# Designing a minibinder against a PhnA N-terminal domain protein

A tryptophan, with its broad, flat ring, was the landmark of this site on a proteobacterial PhnA N-terminal domain-containing protein. A 65-residue minibinder started out lying against it. All the complexes here were modeled, so every structure and binding outcome is a prediction rather than a measurement.

Target sequence: MSLPPDLQARSGGACELCHSTDGVEAHVVSPREEAVAVCGPCRAGVNGALGDLHRWHCLQETAWSEHPAVQVVAWRLLGQIGESWAAELREQLYLDEDTAEWARAGEGAGAGSGAGEEGAPGRPTVDSHGAELHSGDSVTLIKDLDVKGAGFTAKRGTLVKDIRLAEDPELIEGRVNKTVIYLRTEFLKKA

Starting binder: NEEIAELERIAENFEEIAETFETVEDLKEYFRRVLKKRPSKKAQRLRNRLMRQTYRWRKRRYRAQ

Predicted starting complex, target first:
Amino acid sequence: MSLPPDLQARSGGACELCHSTDGVEAHVVSPREEAVAVCGPCRAGVNGALGDLHRWHCLQETAWSEHPAVQVVAWRLLGQIGESWAAELREQLYLDEDTAEWARAGEGAGAGSGAGEEGAPGRPTVDSHGAELHSGDSVTLIKDLDVKGAGFTAKRGTLVKDIRLAEDPELIEGRVNKTVIYLRTEFLKKA
Amino acid sequence: NEEIAELERIAENFEEIAETFETVEDLKEYFRRVLKKRPSKKAQRLRNRLMRQTYRWRKRRYRAQ
Repeated sequence: MSLPPDLQARSGGACELCHSTDGVEAHVVSPREEAVAVCGPCRAGVNGALGDLHRWHCLQETAWSEHPAVQVVAWRLLGQIGESWAAELREQLYLDEDTAEWARAGEGAGAGSGAGEEGAPGRPTVDSHGAELHSGDSVTLIKDLDVKGAGFTAKRGTLVKDIRLAEDPELIEGRVNKTVIYLRTEFLKKA
Repeated sequence: NEEIAELERIAENFEEIAETFETVEDLKEYFRRVLKKRPSKKAQRLRNRLMRQTYRWRKRRYRAQ
């Protein structure tokens, strides 16, 4: 089914959460009648089946949408994910009073169970040796890496604690010298 | 409106202004200080735009290679 004209124009035909163009349909954000354009996997998550949590790092960008309906969906999803990065992002969001009332009014309405979750599996994030990485893990650098923009080199063997996955499985976020940087997983070893 | 004017100035000069802050967290805190306790819808949309710009800018600027 095609998107309603207003939503097509607003979204450009892409999922308003992850930007996918596949299978994008309107999803009404209860208890109001306003909708968001979402792909199948994102719609499953909105309905409580989060699937691979890696997907939801897309919210680091799209939670800042100017559209209240998208803000509500992002806020609710962040509350369901149960990881520190999601809780931290949710705390940074500012919803005006009307939007906040909307977000709270429907909280839990779309959640099937916290125990669901098996949407489409994502690709795992792995270090240079194939070891699976998760948010909260520690890694070390296997070579010196120049940090563009920060003017320093992160030395081989530097320990990076409490990493966070990114939506690109080839990248993670880590803090080095007080600066949060993106690190390519091919240059990392799980500590 | 003073808050809207300042947020617009930041948006128009984003990279120049962002470079003056020691950390991304300091930059985000500056956006909060510009806002009134009950910001207008326009001010909040501008702040949201700035938060997206900050996220995208950080991804470009702080990559290890």

The binder's fourth helix ran past the target's Tyr94, Trp64 and Glu61, and its tail paired with the target strand carrying Tyr182. Each variant was built on, and compared with, the current lead, at first this starting design.

1. Lys28Arg changed a third-helix residue with no steady target contact. Ala64Leu changed a tail residue that touched the target's Leu145 and shared backbone hydrogen bonding with its Tyr182. If both were made, binding would probably be compromised. No reliable pose emerged. Leucine may have crowded the tail, though the two effects could not be separated.

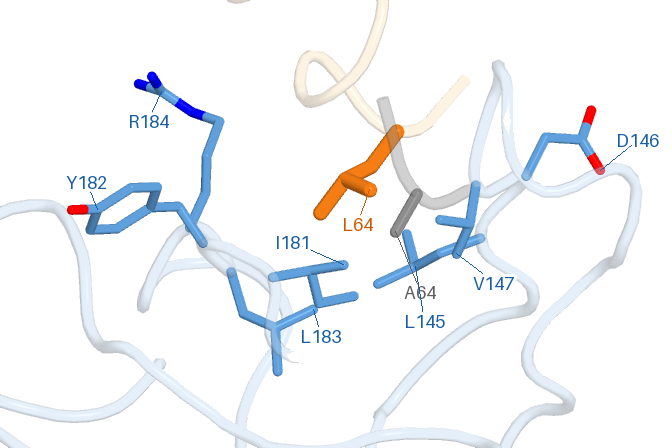
Ala64Leu near the target's Leu145 and Tyr182, with the old side chain gray, the new one orange and target residues blue. In every panel, a dashed line is a polar contact in that particular model; only those that persist from model to model count as bonds in the text.

2. Arg56Tyr replaced the binder's salt-bridge partner for the target's Glu61. Tyr62Trp enlarged a tail ring resting on the target's Ala150, Thr179 and Ile181. There was reason to expect much weaker binding. The complex could not be modeled with confidence, and either the lost charge or the extra bulk could have been responsible.

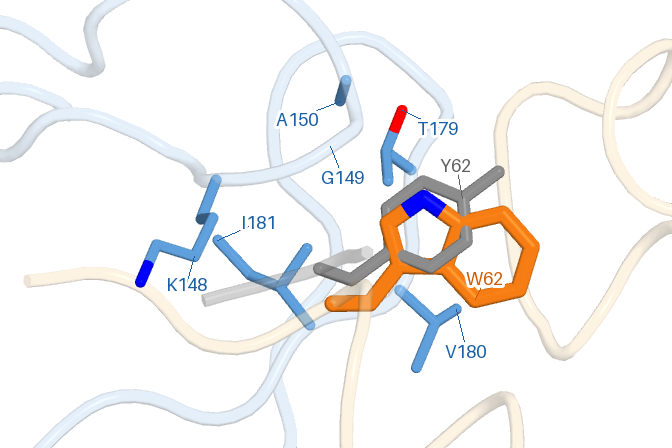
Tyr62Trp beside the target's Ala150, Thr179 and Ile181.

3. Gln44Trp altered a fourth-helix residue lying against the target's Tyr94, while Arg56Asn replaced the arginine paired with its Glu61. Taken together, they appeared to strongly disfavor predicted binding. The binder's placement was uncertain. As in the previous variant, losing the positive charge at 56 was a plausible but unisolated cause.

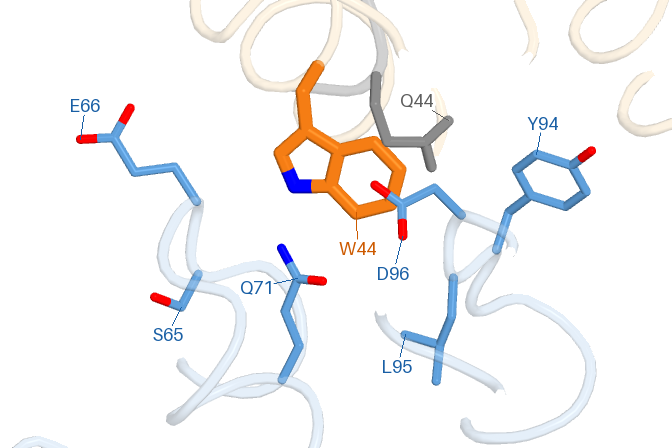
Gln44Trp near the target's Glu66, Tyr94 and Asp96.

4. Pro39Lys and Gln44Ile changed two neighbors of the target's Tyr94. With them came Arg47Met, where arginine had touched the target's Trp64 and Gln92 backbone, and Arg58Phe, where it had paired with Glu173. With all four made, binding would probably suffer. No trustworthy pose resulted, and no single mutation could be blamed.

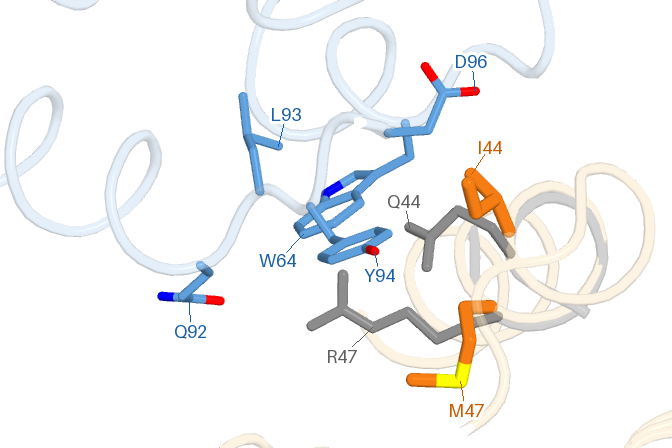
Gln44Ile and Arg47Met, laid onto the earlier pose, near the target's Trp64, Gln92 and Tyr94.

5. Leu35Phe changed a third-helix residue that made no steady contact with the target. There was reason to expect stronger binding, and this variant became the current lead. Phenylalanine made no lasting contact either, and the binder's Arg47 let go of the target's Trp64 and Gln92. The contacts did not explain the gain, though the ring may have improved the binder's own packing.

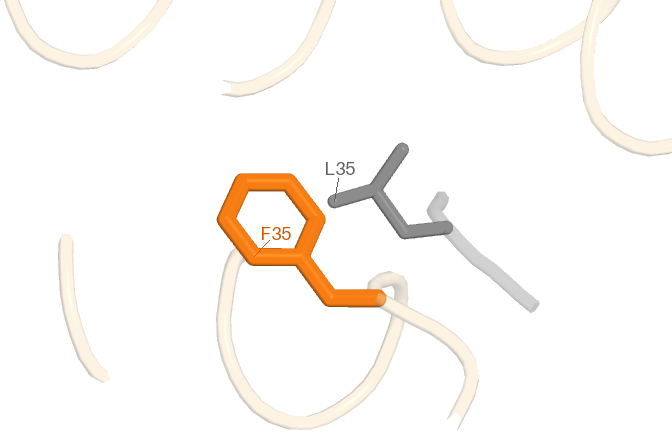
Leu35Phe, with no target residue close enough to draw.

6. Asp26Glu lengthened a third-helix side chain that sat clear of the target. On its own, it appeared to disfavor modeled binding heavily. Glutamate also stayed clear, but the binder's Asn48 lost a hydrogen bond to the target's Ser65 backbone, and the binder's Arg63 approached the like-charged target Arg184. The effect was presumably indirect.

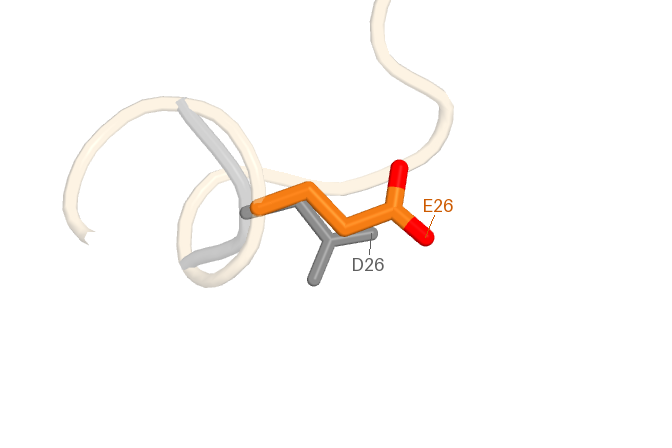
Asp26Glu, with the old binder laid onto the new pose and no target residue near enough to show.

7. Thr23Ser removed a methyl group from a binder loop residue with no regular target partner. If it were made, binding would probably be impaired. Serine only grazed the target's Lys178, while the binder's Arg58 and Arg63 lost contacts with the target's Tyr182. A small change in the loop may have unsettled that patch.

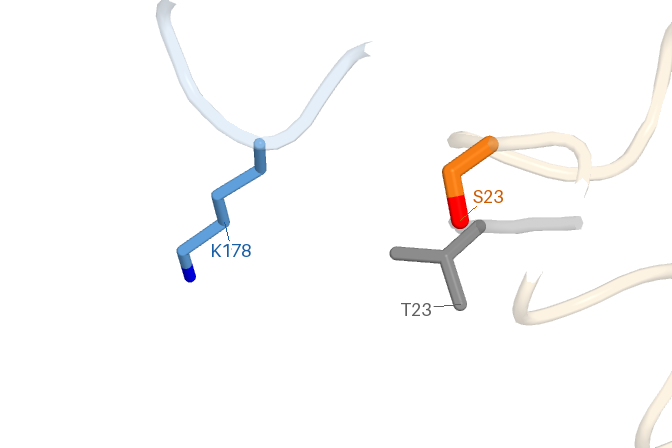
Thr23Ser near the target's Lys178.

8. Arg52Ile replaced a fourth-helix arginine that lay on the target's Trp64 and hydrogen-bonded to its backbone. Ala64Tyr changed the tail alanine beside the target's Leu145. Much weaker binding was to be expected, and no dependable pose was found. Isoleucine cannot donate that side-chain hydrogen bond, and tyrosine may have been too large for the tail.

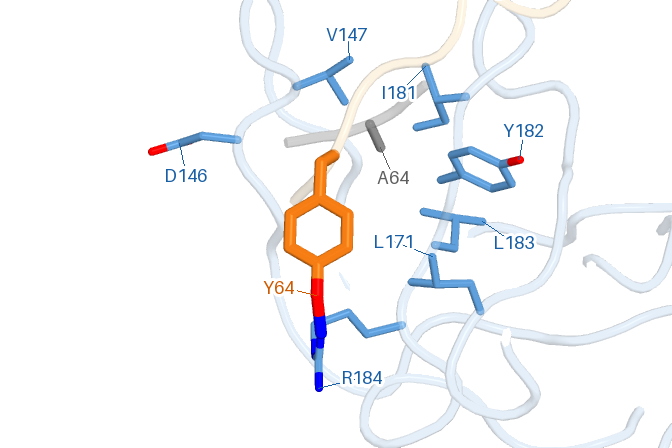
Ala64Tyr among the target's Asp146, Val147, Leu171 and Tyr182.

9. Met51Phe changed a fourth-helix residue resting on the target's Trp64. Tyr55Arg replaced a ring that lay across the target's Gln60 and Glu61 and hydrogen-bonded to its Glu167. As a pair, they appeared highly unfavorable in the prediction. The binder found no convincing position, perhaps because two adjacent turns of the helix had been reshaped at once.

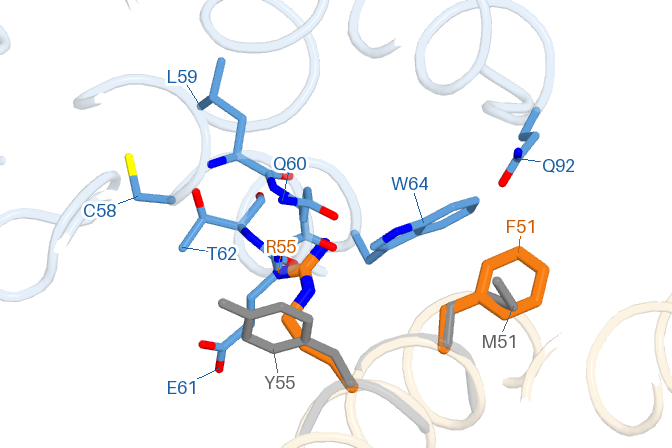
Tyr55Arg and Met51Phe, laid onto the earlier pose, near the target's Gln60, Glu61 and Trp64.

10. Arg58Phe replaced an arginine that engaged the target's Glu173 and Tyr182. Arg63Tyr replaced one lying against the target's Leu171 and Tyr182. If both were made, binding would probably be severely compromised. The modeled arrangement was unreliable. Phenylalanine cannot form a salt bridge, which might have mattered both here and in variant 4.

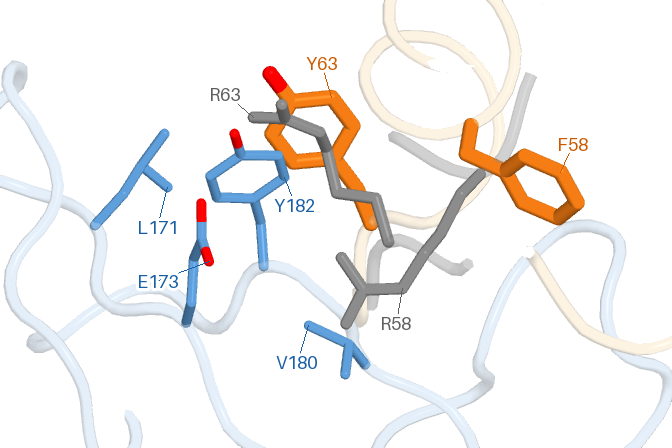
Arg63Tyr and Arg58Phe near the target's Leu171, Glu173 and Tyr182.

11. Arg47Ile changed a fourth-helix residue that no longer had a steady target contact in the current lead. There was reason to expect far weaker binding. Isoleucine settled against the target's Tyr94, but the pose shifted. The binder's Lys28 reached the target's Glu91, Leu93 and Tyr94, while the binder's Pro39 left Tyr94 and its Asn48 and Arg52 lost hydrogen bonds. With these neighbors, the new contact apparently did not pay for the rearrangement.

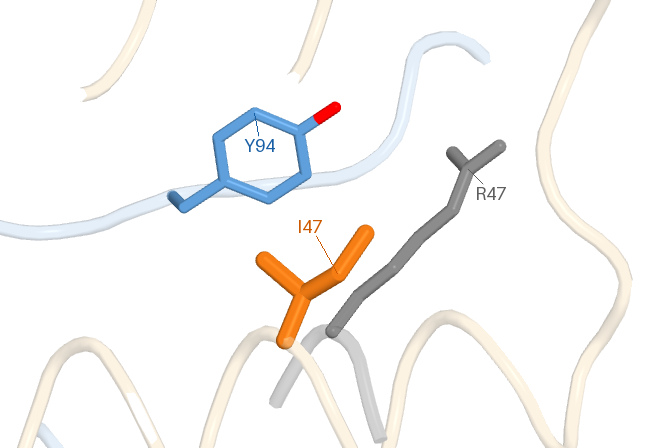
Arg47Ile beside the target's Tyr94, with the old binder laid onto the new pose.

12. Tyr55Arg came next by itself, replacing the ring that met the target's Gln60, Glu61 and Glu167. Taken alone, it appeared to strongly disfavor computed binding, and it gave no credible pose. It could therefore have accounted for variant 9 without Met51Phe. Despite the nearby glutamates, a flexible positive side chain seemed a poor substitute for tyrosine.

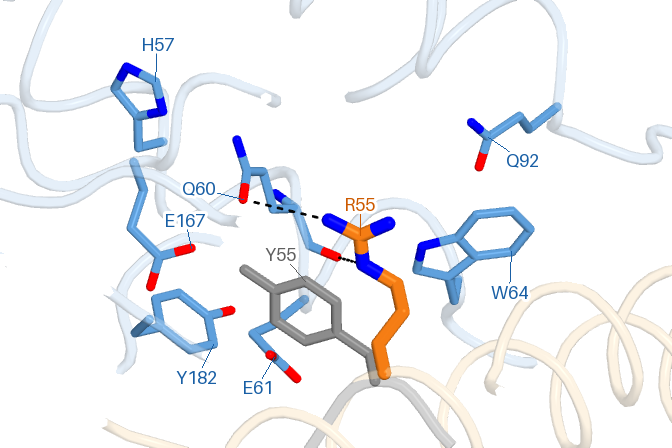
Tyr55Arg near the target's Gln60, Glu61 and Glu167.

13. Tyr55Gln put a neutral amide in place of the same ring, over the target's Gln60 and Glu61. If it were made, binding would probably be badly compromised. Glutamine still touched both residues but lost the hydrogen bond to the target's Glu167. Merely reaching them seemed insufficient, and tyrosine's shape and hydroxyl may both have counted.

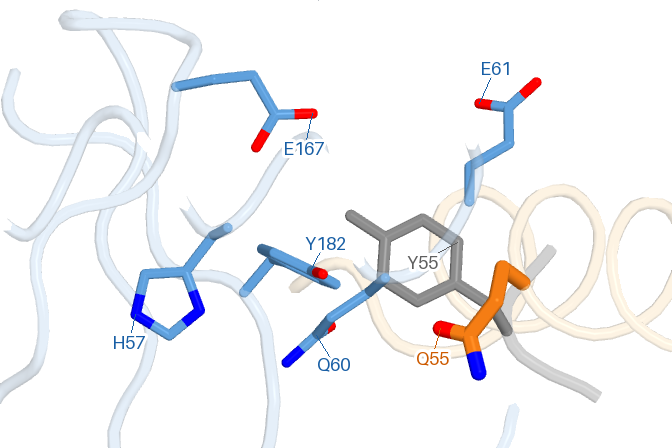
Tyr55Gln beside the target's Gln60, Glu61 and Glu167.

14. Arg52Met replaced the arginine on the target's Trp64, and Ala64Leu again changed the alanine next to its Leu145. A large loss of binding was to be expected. The pose could not be pinned down. Every enlargement of the binder's Ala64 had now fared poorly, suggesting limited room, but each had come with another mutation.

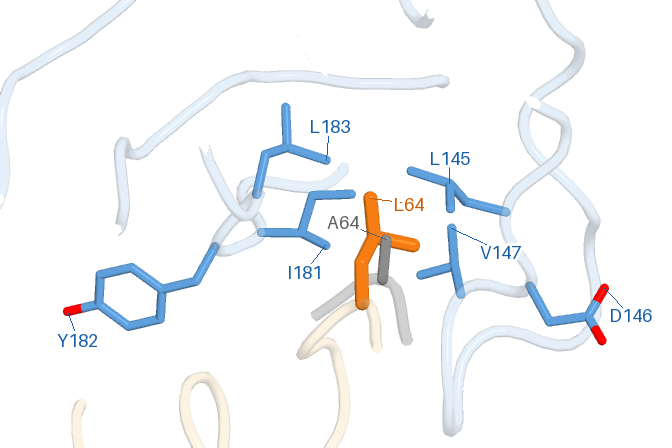
Ala64Leu near the target's Leu145, Ile181 and Tyr182.

15. Glu22Gly and Arg47Ile changed binder residues without steady target contacts. Pro39Arg and Gln44Val changed two that touched the target's Tyr94, with glutamine also hydrogen-bonding to its backbone. Together, the four appeared to favor predicted binding, and the variant became the current lead. Gly22 and Arg39 stayed clear of the target. Val44 nestled against the target's Tyr94, Leu95 and Asp96, and the binder's Ile47, Phe35 and Asn48 also met Tyr94. The binder's Lys41 paired with the target's Asp98, although hydrogen bonds to the target's Ser65, Trp64 and Glu167 were lost. A nonpolar cluster around Tyr94 may explain why Ile47 was accommodated here but not alone, yet no one mutation could take the credit.

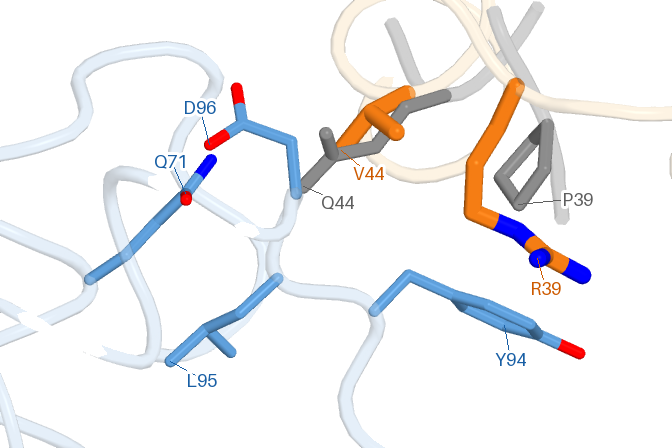
Gln44Val and Pro39Arg near the target's Tyr94, Leu95 and Asp96.

16. Asn48His changed the fourth-helix residue bonded to the target's Tyr94 backbone. Tyr55Phe removed the hydroxyl from the ring on the target's Gln60 and Glu61. With both made, binding would probably be far poorer. Histidine kept its bond and added contacts, including the target's Trp64, Ser65 and Gln71. Phenylalanine kept tyrosine's packing, while the binder's Met51 left Tyr94. Histidine may have disturbed the cluster, or the hydroxyl may have mattered even without its Glu167 bond.

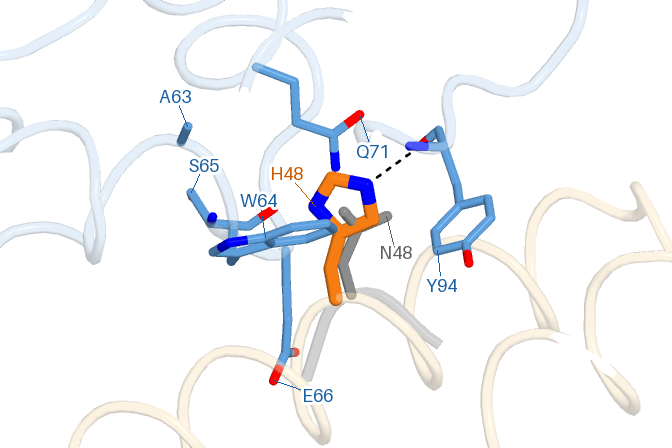
Asn48His among the target's Trp64, Ser65, Gln71 and Tyr94.

17. Glu29Ser changed a third-helix residue with no steady target contact, and Phe35Trp enlarged the ring touching the target's Tyr94. There was reason to expect tighter binding, and both were carried forward. Serine stayed off the target, while tryptophan remained on Tyr94. The wider ring may have covered it better, though Glu29Ser could also have contributed.

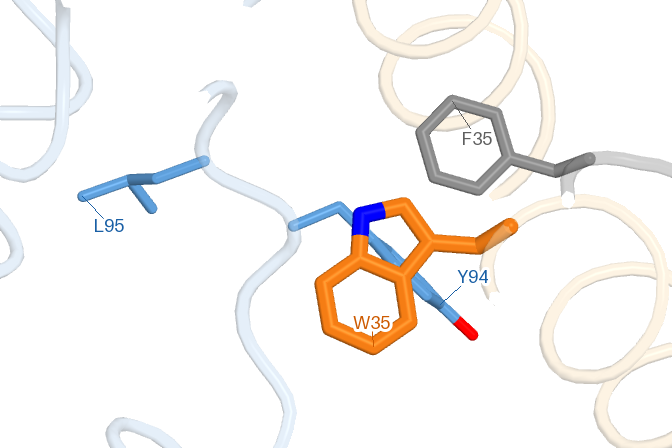
Phe35Trp beside the target's Tyr94 and Leu95.

Variant 17 was the best design overall, with a confidently modeled interface and predicted binding far better than at the start. It carried Glu22Gly, Glu29Ser, Leu35Trp, Pro39Arg, Gln44Val and Arg47Ile.

Final binder: NEEIAELERIAENFEEIAETFGTVEDLKSYFRRVWKKRRSKKAVRLINRLMRQTYRWRKRRYRAQ

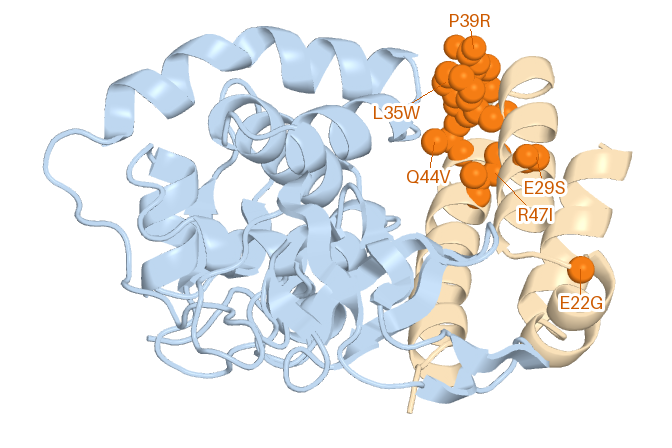
The final complex, with the target pale blue, the binder pale orange and side chains that differ from the start as orange spheres.

The predictions favored surrounding the target's Tyr94 with nonpolar side chains: an aromatic ring at binder position 35, valine at 44, isoleucine at 47 and methionine at 51. Alongside them, the binder's Asn48 bonded to the Tyr94 backbone, and its Lys41 paired with the target's Asp96 and Asp98.

In the middle of the site, the clearest preference was for tyrosine at binder position 55, over the target's Gln60 and Glu61. The best models also kept the binder's Met51 and Arg52 on the target's Trp64, its Arg52 and Arg56 paired with Glu61, and its Arg58 paired with Glu173. In the tail, they kept the binder's Tyr62 and small Ala64 backbone-bonded to the target's Tyr182. The evidence for these arginines and tail residues came only from combined mutations.

The predictions argued against replacing the binder's Tyr55, removing those salt bridges, adding bulk to the tail or introducing Ile47 alone. They also favored keeping the binder's Thr23 and Asp26, where even conservative changes were costly despite the lack of steady target contact.